Antibody Fv variants against a bacterial ACT domain-containing protein

Target sequence: MALFTMQVSLPDRPGSLGMLASAIGSAGADIRGLEVLKSEGGTGYDQITVAVPGTDPSDLVEILNSIGGVEVLSIEPVAN

Starting Fv (heavy chain HC and light chain LC, each numbered sequentially): VH: EVQLQQSGAELVKPGASVKLSCTASGFTSTILFSHWVKQRPEQGLEWIGRIILNLGSTKYDPKFQGKATITADTSSNSAYLQLSSLTSEDTAVYYCSRSESAIKVDYWGQGTLVTVSA VL: DIQMTQSPSSLSASLGGKVTITCKASQDIDELLAWYQHKPGKGPRLLIHYADRLQPGIPSRFSGSGSGRDYSFSISNLEPEDIATYYCLQYDDLYTFGGGTKLEIK

Predicted complex (target, then binder):
């Protein structure tokens, strides 16, 4: 597994974070950390540290971006 | 209740193409993975590739690049394996599988026999 | 890509006995390894995932262990229904089966 930090926007409403976490798990990734950054105009912004299989997080990014109201804004390897 | 239905056995000539199907029901997740696996007579299992059904995103073992094409139809909850330019090396049983996660591949079809014979 | 070396390729054992099968990966796969049972005319059956986690409904006489590159699978108290071919599968980077182990019970 390899570690990545990503910034994600999601709907600012009850249950949105739970739905996001379930999708991360479906992609085979393990959540290692989470920080709520801000909420603005009905949109929440989180920073999430994840461990993903292999070294390619592309499945994770595609899965998260397929969810209504969710966008992966950035994703960076932690070893930088 | 999860159920997988694979298409029936195929007898085809060398040089032709064949398209196998795998239709599933009973899943509640919007994110589904479908894998295809090959087993030649008296040989082991070989992973061919997989598709994420709702995204159409595919990955293949390099050995099957150009031989295999995996597609999906989300309206029928079906995945397909197309094999091109058939040779005797393509005679095998082909298994489909489904999962709701990238890690745990736990639902499998009974297999489809493809026989390539002149 | 990740290569999997599974040993032995075949083995024969007595009812009630114990067998052990090994898989070695070409690199560290972080316990992202599964074990499958495959019988002719049926689809593969997932027994163990994440190296040592038994699937619901699988008898506890099946077990797995290992870390890094080296993994083991054991069946104790062998029963006639255990006649099958067993495969490891790595799922750290793409998916790769081991070569399989054909188990016969004499």
């Amino acid at each position: 597994m390899a570690l990545f930090t990503m910034q994600v926007s999601l709907p600012d409403r009850p249950g949105s974070l739970g739905m996001l976490a379930s999708a991360i798990g479906s992609a085979g990734a393990d959540i290692r950390g989470l920080e709520v950054l801000k909420s603005e105009g009905g949109t929440g912004y989180d920073q999430i540290t994840v461990a993903v299989p292999g070294t390619d997080p592309s499945d994770l990014v595609e899965i998260l971006n397929s969810i209504g109201g969710v966008e992966v804004l950035s994703i960076e390897p932690v070893a930088n | 209740e999860v159920q997988l239905q694979q298409s029936g056995a195929e007898l085809v000539k060398p040089g032709a193409s064949v398209k196998l199907s795998c239709t599933a029901s009973g899943f509640t997740s919007t994110i589904l993975f479908s894998h295809w696996v090959k087993q030649r007579p008296e040989q082991g299992l070989e992973w061919i590739g997989r598709i994420i059904l709702n995204l159409g995103s595919t990955k293949y073992d390099p050995k099957f690049q150009g031989k295999a094409t995996i597609t999906a139809d989300t309206s029928s909850n079906s995945a397909y394996l197309q094999l091109s330019s058939l040779t005797s090396e393509d005679t095998a049983v082909y298994y489909c599988s489904r999962s709701e996660s990238a890690i745990k591949v736990d639902y499998w079809g009974q297999g489809t026999l493809v026989t390539v014979s002149a | 890509d990740i290569q999997m070396t599974q040993s032995p390729s075949s083995l024969s054992a007595s009812l009630g006995g114990k067998v052990t099968i090994t898989c070695k990966a070409s690199q560290d796969i972080d316990e992202l390894l599964a074990w499958y049972q495959h019988k002719p005319g049926k689809g593969p059956r997932l027994l163990i995932h994440y190296a040592d986690r038994l699937q619901p409904g699988i008898p506890s006489r099946f077990s797995g262990s290992g870390s890094g590159r080296d993994y083991s699978f054991s069946i104790s108290n062998l029963e006639p229904e255990d006649i099958a071919t067993y495969y490891c599968l790595q799922y750290d980077d793409l998916y790769t089966f081991g070569g399989g182990t054909k188990l016969e019970i004499k």

All structures and binding changes here come from computational prediction, and none has been measured in the lab.

1. HC K59Y replaces a CDR-H2 lysine that forms salt bridges with target Asp56 and Asp59. With this swap, the binder is expected to bind far less tightly. The variant cannot be placed reliably on the target. Tyrosine is neutral, so the likely cost is the positive charge facing this acidic patch.

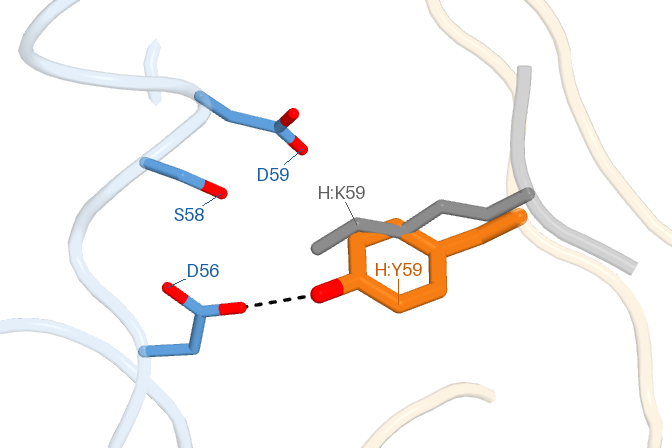
HC K59Y near target Asp56, Ser58 and Asp59, with the old side chain in gray, the new one in orange and target residues in blue. Only one of the repeated predictions is pictured each time, with dashes for its possible hydrogen bonds; the text goes by what most predictions agree on, which may be fewer bonds.

2. HC R50H changes the CDR-H2 arginine that also pairs with target Asp59. With the histidine in place, predicted engagement of the target is worse than for the working design, still the starting Fv. No dependable binding mode emerges. Histidine is shorter and mostly uncharged at neutral pH, and probably cannot maintain the salt bridge.

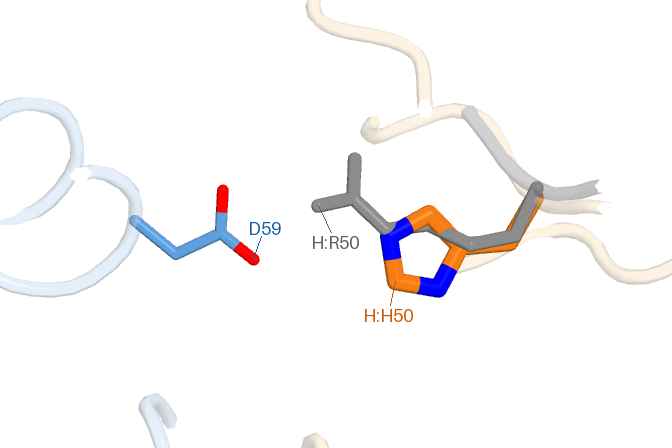
HC R50H near target Asp59.

3. HC L55I alters a CDR-H2 leucine lying against Glu62 and Ile63 on a target helix. Engineered into the working design, the swap roughly preserves predicted binding. Isoleucine keeps both contacts and reaches target Ser66, while LC Asp92 gains a hydrogen bond to the backbone of target Met1. The two similar hydrophobic side chains seem interchangeable here, and the swap is not kept.

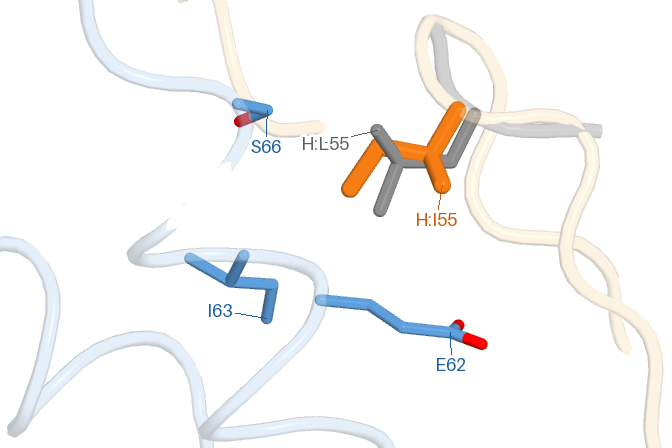
HC L55I near target Glu62, Ile63 and Ser66.

4. HC F33N replaces a CDR-H1 phenylalanine that only grazes target Ser26 and Ile63. With asparagine, the binder is expected to bind much more weakly, and its position on the target becomes uncertain. Such light contacts do not explain so large a loss. The ring may support the neighbouring binder loops in a way that a small polar side chain cannot.

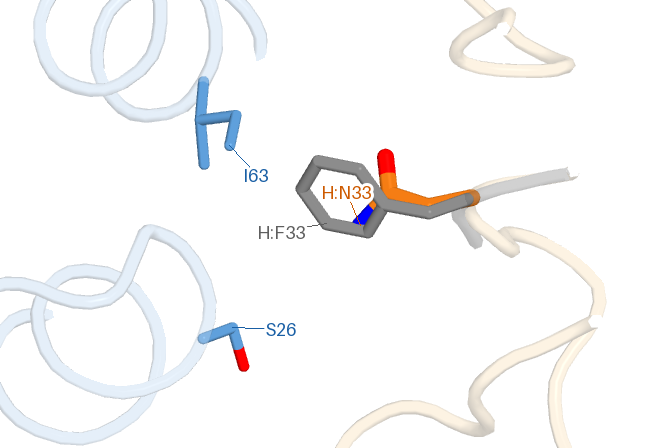
HC F33N near target Ser26 and Ile63, with the variant laid onto the earlier design's pose.

5. HC R50N comes together with LC D92Y. HC Arg50 pairs with target Asp59, and LC Asp92, in CDR-L3, hydrogen-bonds to the backbone of target Gly54 through both its side chain and its backbone. With both swaps in place, the target is predicted to be engaged less well. The complex is too uncertain to read contacts from. Loss of the arginine's charge would fit variant 2, but this pair does not separate the two effects.

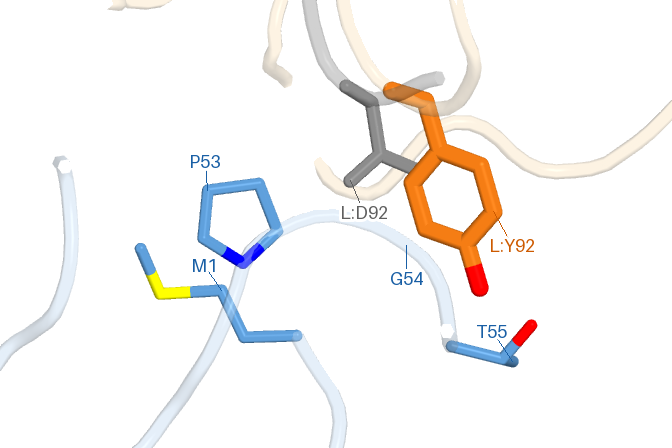
LC D92Y near target Met1, Pro53, Gly54 and Thr55.

6. HC F33E and LC Y91M remove two aromatic rings at the margin of contact, the first near target Ser26 and Ile63 and the second, in CDR-L3, near target Pro53. Together they greatly loosen predicted binding, leaving no well-defined complex. Neither can be blamed alone, although variant 4 suggests that losing the HC Phe33 ring could be enough. Glutamate also brings negative charge toward an acidic surface.

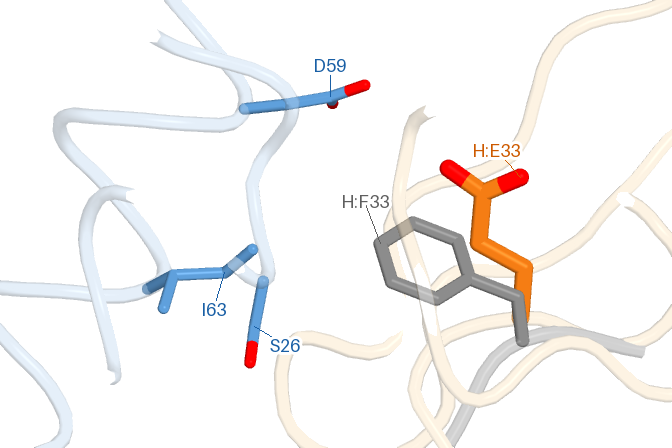
HC F33E near target Ser26, Asp59 and Ile63, with the variant laid onto the earlier design's pose.

7. HC K59T puts a short polar residue in place of the lysine bridging target Asp56 and Asp59. With threonine, the binder is expected to bind far less tightly. The prediction does not settle on a pose. A large and a small neutral residue now give the same result, which points to charge as the requirement.

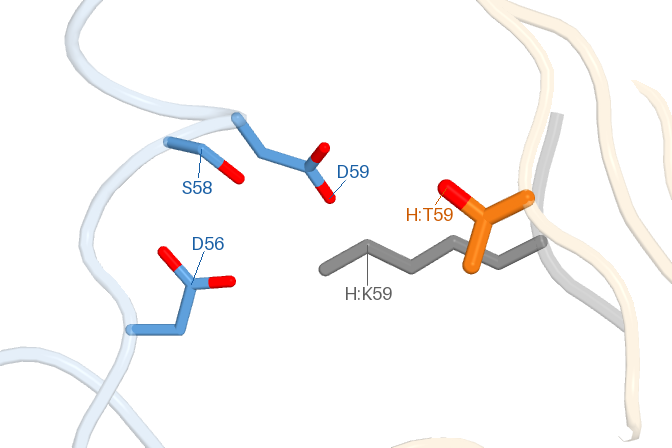
HC K59T near target Asp56, Ser58 and Asp59.

8. HC L55I is combined with LC D92Y, changing the leucine against target Glu62 and Ile63 and the aspartate bonded to target Gly54. With this pair in place, predicted engagement is better, and the variant becomes the working design. HC Ile55 again reaches target Ser66. LC Tyr92 keeps the backbone-to-backbone bond with target Gly54 and rests against that residue, giving up the side-chain bond. HC Ile31 and HC Ala102 gain contact with target Ala23 and Ala27 respectively, while LC Leu32 leaves target Met1. Since HC L55I alone changes little, the tyrosine probably supplies the gain, at least alongside HC Ile55, perhaps by covering the exposed target loop.

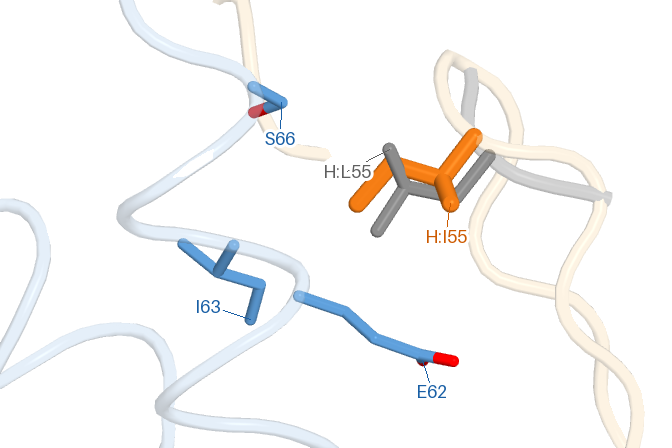
HC L55I near target Glu62, Ile63 and Ser66.

9. HC I52T changes a CDR-H2 isoleucine that sits against target Ile63. Introduced into the working design, it sharply loosens predicted binding. No trustworthy pose remains. Threonine keeps the branched shape but is smaller and polar, so it likely makes a poor partner for this hydrophobic spot on the helix.

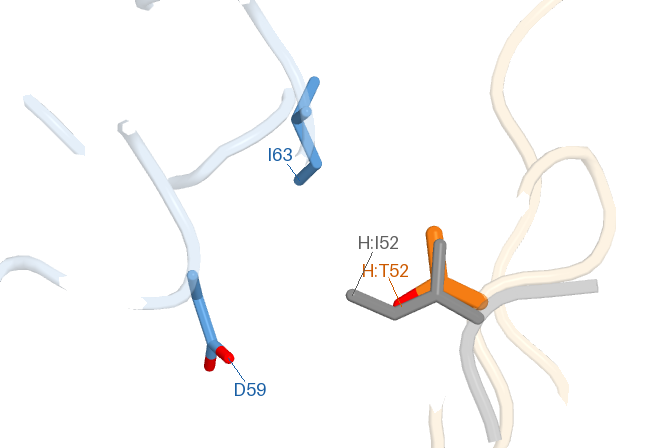
HC I52T near target Asp59 and Ile63.

10. HC I52M and LC Y50W replace the isoleucine against target Ile63 and a CDR-L2 tyrosine with no consistent target contact. With both, the binder is expected to bind about as tightly as before, and neither is kept. HC Met52 spreads over target Asp59, Glu62 and Ile63, and LC Trp50 reaches target Met1. However, HC Ile31 loses target Ala23 and Ser26, and HC Glu100 loses its backbone hydrogen bond to target Ser26. The gains and losses may simply cancel.

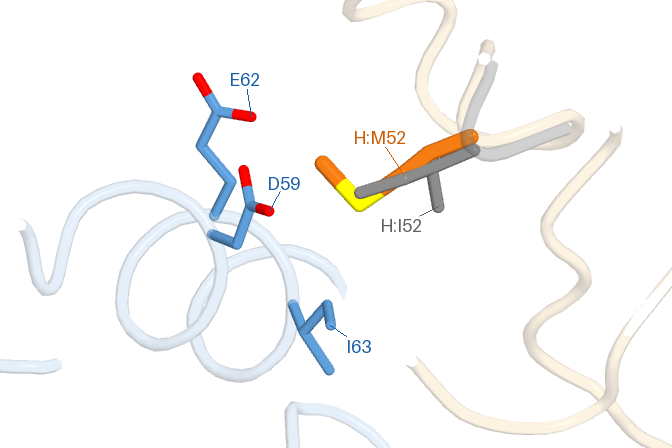
HC I52M near target Asp59, Glu62 and Ile63.

11. HC S57K replaces a CDR-H2 serine that hydrogen-bonds to target Glu62. With lysine in place, the target is predicted to be engaged far better, and this becomes the working design. The lysine lies along target Asp59 and Glu62, forms salt bridges with both and hydrogen-bonds to target Ser58. Nearby, HC Phe33 settles against target Ile63, HC Ile52 meets target Asp59, and HC Asn54 bonds to target Ser66. HC Ile55 loses target Ile63 and Ser66, and HC Lys59 loses its bridge to target Asp56. A long cationic side chain between two helix carboxylates apparently outweighs these losses.

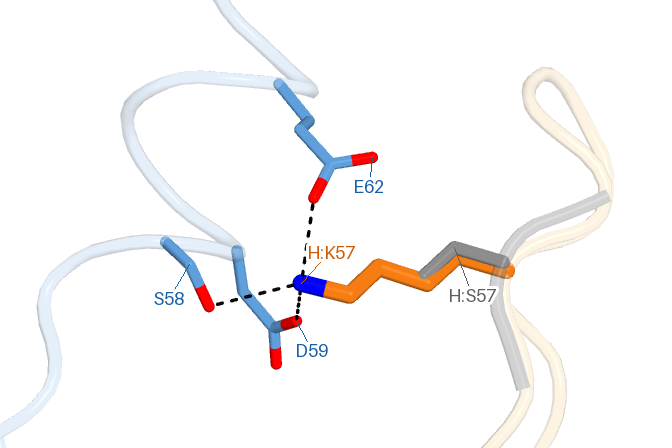
HC S57K near target Ser58, Asp59 and Glu62.

12. HC I52L exchanges the isoleucine, now touching target Asp59 and Ile63, for its isomer. The swap greatly weakens predicted binding. Leucine keeps only target Ile63. HC Ile55 regains target Ile63 and Ser66, but HC Phe33 comes away from target Ser26 and Ile63, and HC Asn54 loses its bond to target Ser66. With size and hydrophobicity unchanged, side-chain shape is the likely cause.

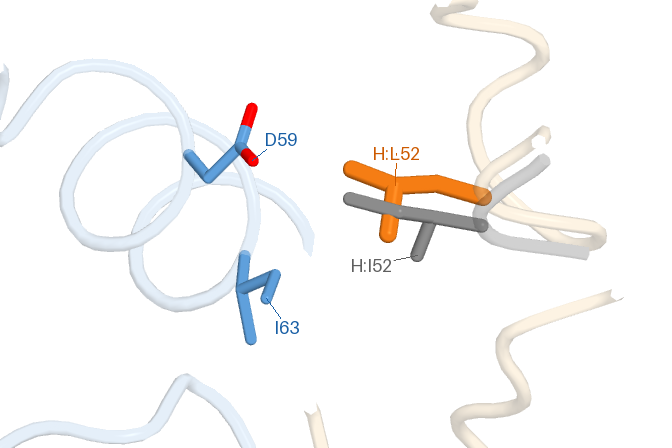
HC I52L near target Asp59 and Ile63.

13. HC E100F changes a CDR-H3 glutamate whose link to the target is a backbone hydrogen bond with Ser26. With phenylalanine, the binder is expected to bind less tightly. That bond survives and HC Ser101 closes on target Ser26, but HC Phe33 loses target Ser26 and Ile63, and HC Ala102 loses target Ala27. The ring finds no target partner, so it may act indirectly by shifting the binder's loops.

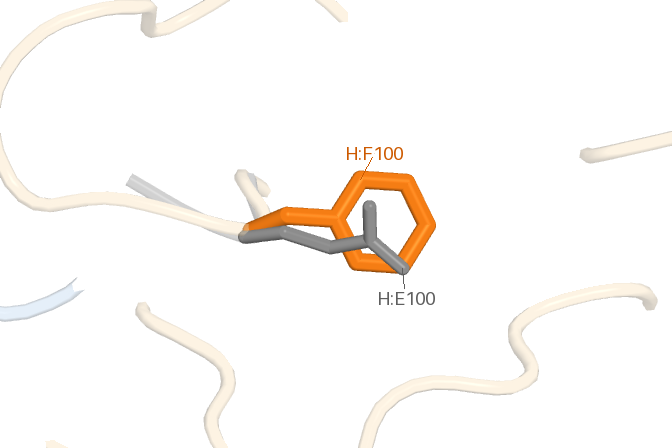
HC E100F, with no target residue close enough to be drawn.

14. HC A102P is paired with LC Y91I. The CDR-H3 alanine makes a backbone-to-backbone hydrogen bond with target Ser26 and touches target Ala27, while the tyrosine brushes target Pro53. With both in place, predicted engagement is far worse. HC Pro102 contacts target Ala27 and Gly28 but lacks the hydrogen bond, and LC Ile91 makes no lasting contact. The bonds from HC Glu100 to target Ser26 and HC Asn54 to target Ser66 also go, as does HC Phe33's contact with target Ile63. Proline's missing amide hydrogen is a plausible cause, though the LC swap may contribute.

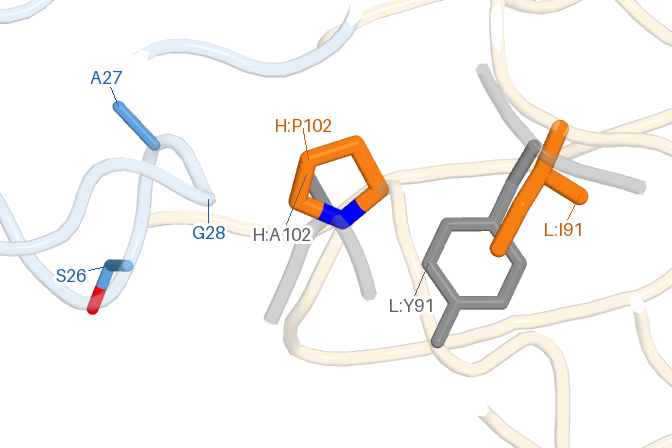
HC A102P and LC Y91I, with target Ser26, Ala27 and Gly28.

15. HC I52M, this time alone, replaces the isoleucine against target Asp59 and Ile63. In the current working design it strongly loosens predicted binding. Methionine retains both contacts, and HC Ile55 and HC Ser101 pick up target Ile63 and Ser26 respectively. As with leucine, though, HC Phe33 leaves the target and HC Asn54 loses target Ser66. Variant 10 tolerates methionine but includes LC Y50W and lacks HC Lys57, so the fit at this position probably depends on context.

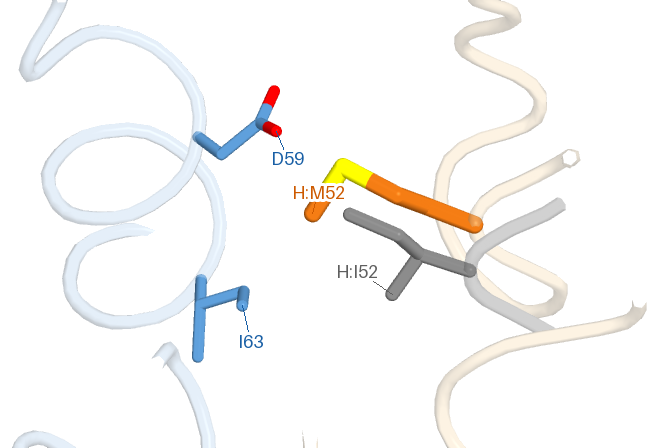
HC I52M near target Asp59 and Ile63.

16. HC A102Y enlarges the alanine that bonds to the backbone of target Ser26 and touches target Ala27. With tyrosine, the binder is expected to bind less tightly. It keeps both interactions and extends to target Gly28 and Pro53, so the contacts do not account for the drop. The ring may be too bulky for such a close backbone approach.

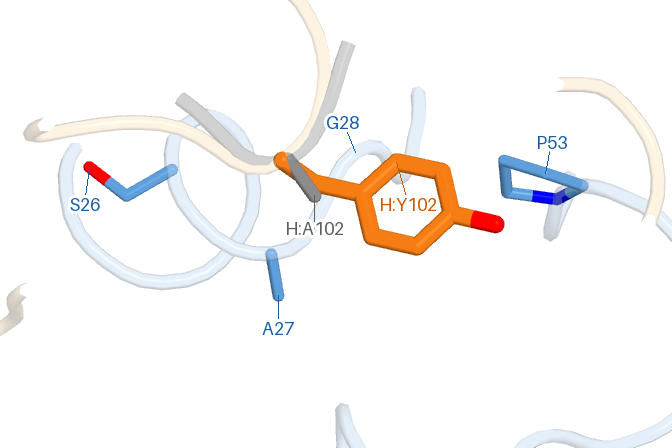
HC A102Y near target Ser26, Ala27, Gly28 and Pro53.

17. HC I103L changes the CDR-H3 isoleucine resting on target Gly28. With leucine in place, the target is predicted to be engaged better, and the swap joins the working design. The contact with target Gly28 remains, and LC Tyr92 now reaches target Met1. Moving the branch away from the backbone may let the binder sit more snugly, although the contacts give little direct evidence.

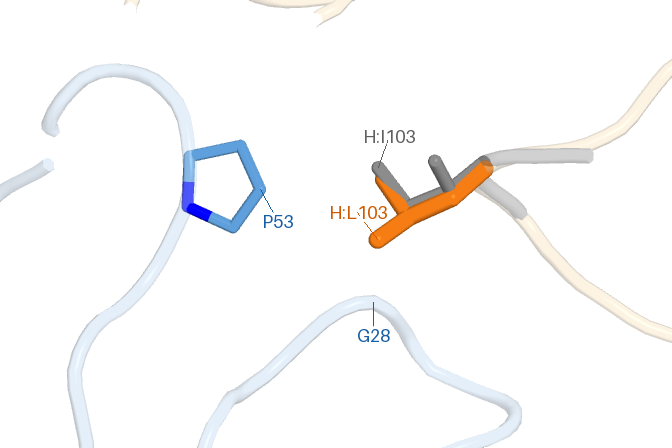
HC I103L near target Gly28 and Pro53.

18. HC S101R replaces a CDR-H3 serine that skims target Gly25 and Ser26. Added to the working design, it loosens predicted binding and is not kept. Arginine only brushes target Ser26, while HC Leu103 gains contact with target Pro53. Unlike HC Lys57, the new charge finds no acidic partner, so it probably adds bulk with little return.

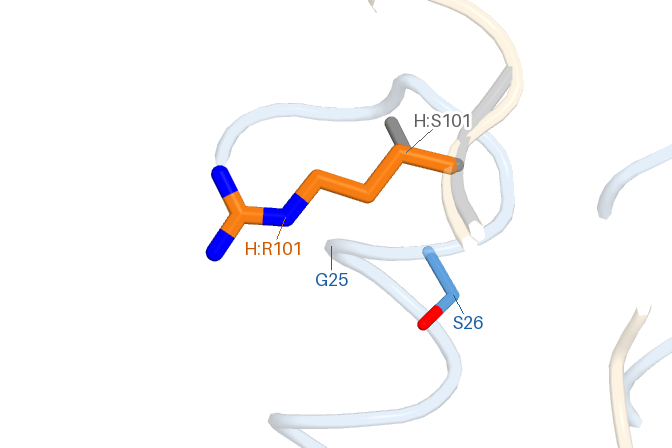
HC S101R near target Gly25 and Ser26.

The best design overall is variant 17, carrying HC L55I, HC S57K, HC I103L and LC D92Y. It is predicted to bind far better than the starting Fv, with a confidently modelled interface.

Final Fv: VH: EVQLQQSGAELVKPGASVKLSCTASGFTSTILFSHWVKQRPEQGLEWIGRIILNIGKTKYDPKFQGKATITADTSSNSAYLQLSSLTSEDTAVYYCSRSESALKVDYWGQGTLVTVSA VL: DIQMTQSPSSLSASLGGKVTITCKASQDIDELLAWYQHKPGKGPRLLIHYADRLQPGIPSRFSGSGSGRDYSFSISNLEPEDIATYYCLQYYDLYTFGGGTKLEIK

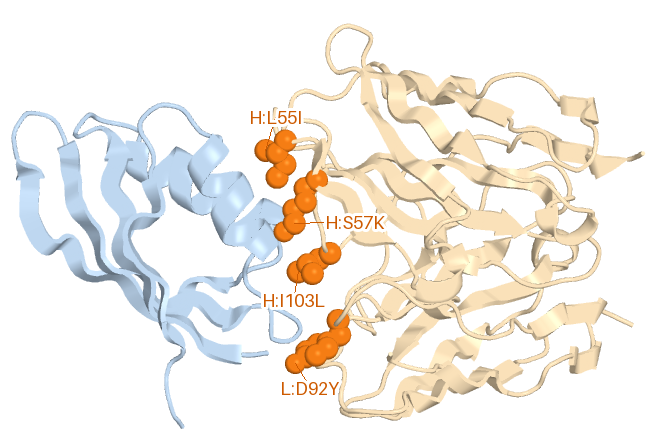
The final complex, with the target in pale blue, the binder in pale orange and the side chains that differ from the start as orange spheres.

Against this target, the predictions most clearly favor long, positively charged side chains facing the acidic patch of Asp56, Asp59 and Glu62. HC Arg50, HC Lys57 and HC Lys59 provide them, and every variant that removes the charge at HC 50 or 59 fares worse. Beside that patch, target Ile63 favors a closely fitting hydrophobic partner, with isoleucine the most dependable choice at HC 52. The ring of HC Phe33 is worth keeping despite its light contact, whereas HC 55 accepts leucine or isoleucine.

Around target Ser26 to Gly28, the predictions favor backbone hydrogen bonds from HC Glu100 and HC Ala102, small side chains at HC 101 and 102, and leucine at HC 103. On the light chain, tyrosine at LC 92, tested with HC Ile55, suits target Met1, Pro53 and Gly54 while keeping the backbone bond. They disfavor polar residues at HC 33 and 52, bulky additions at HC 100 to 102, positive charge with no acidic partner and, less certainly, proline at HC 102.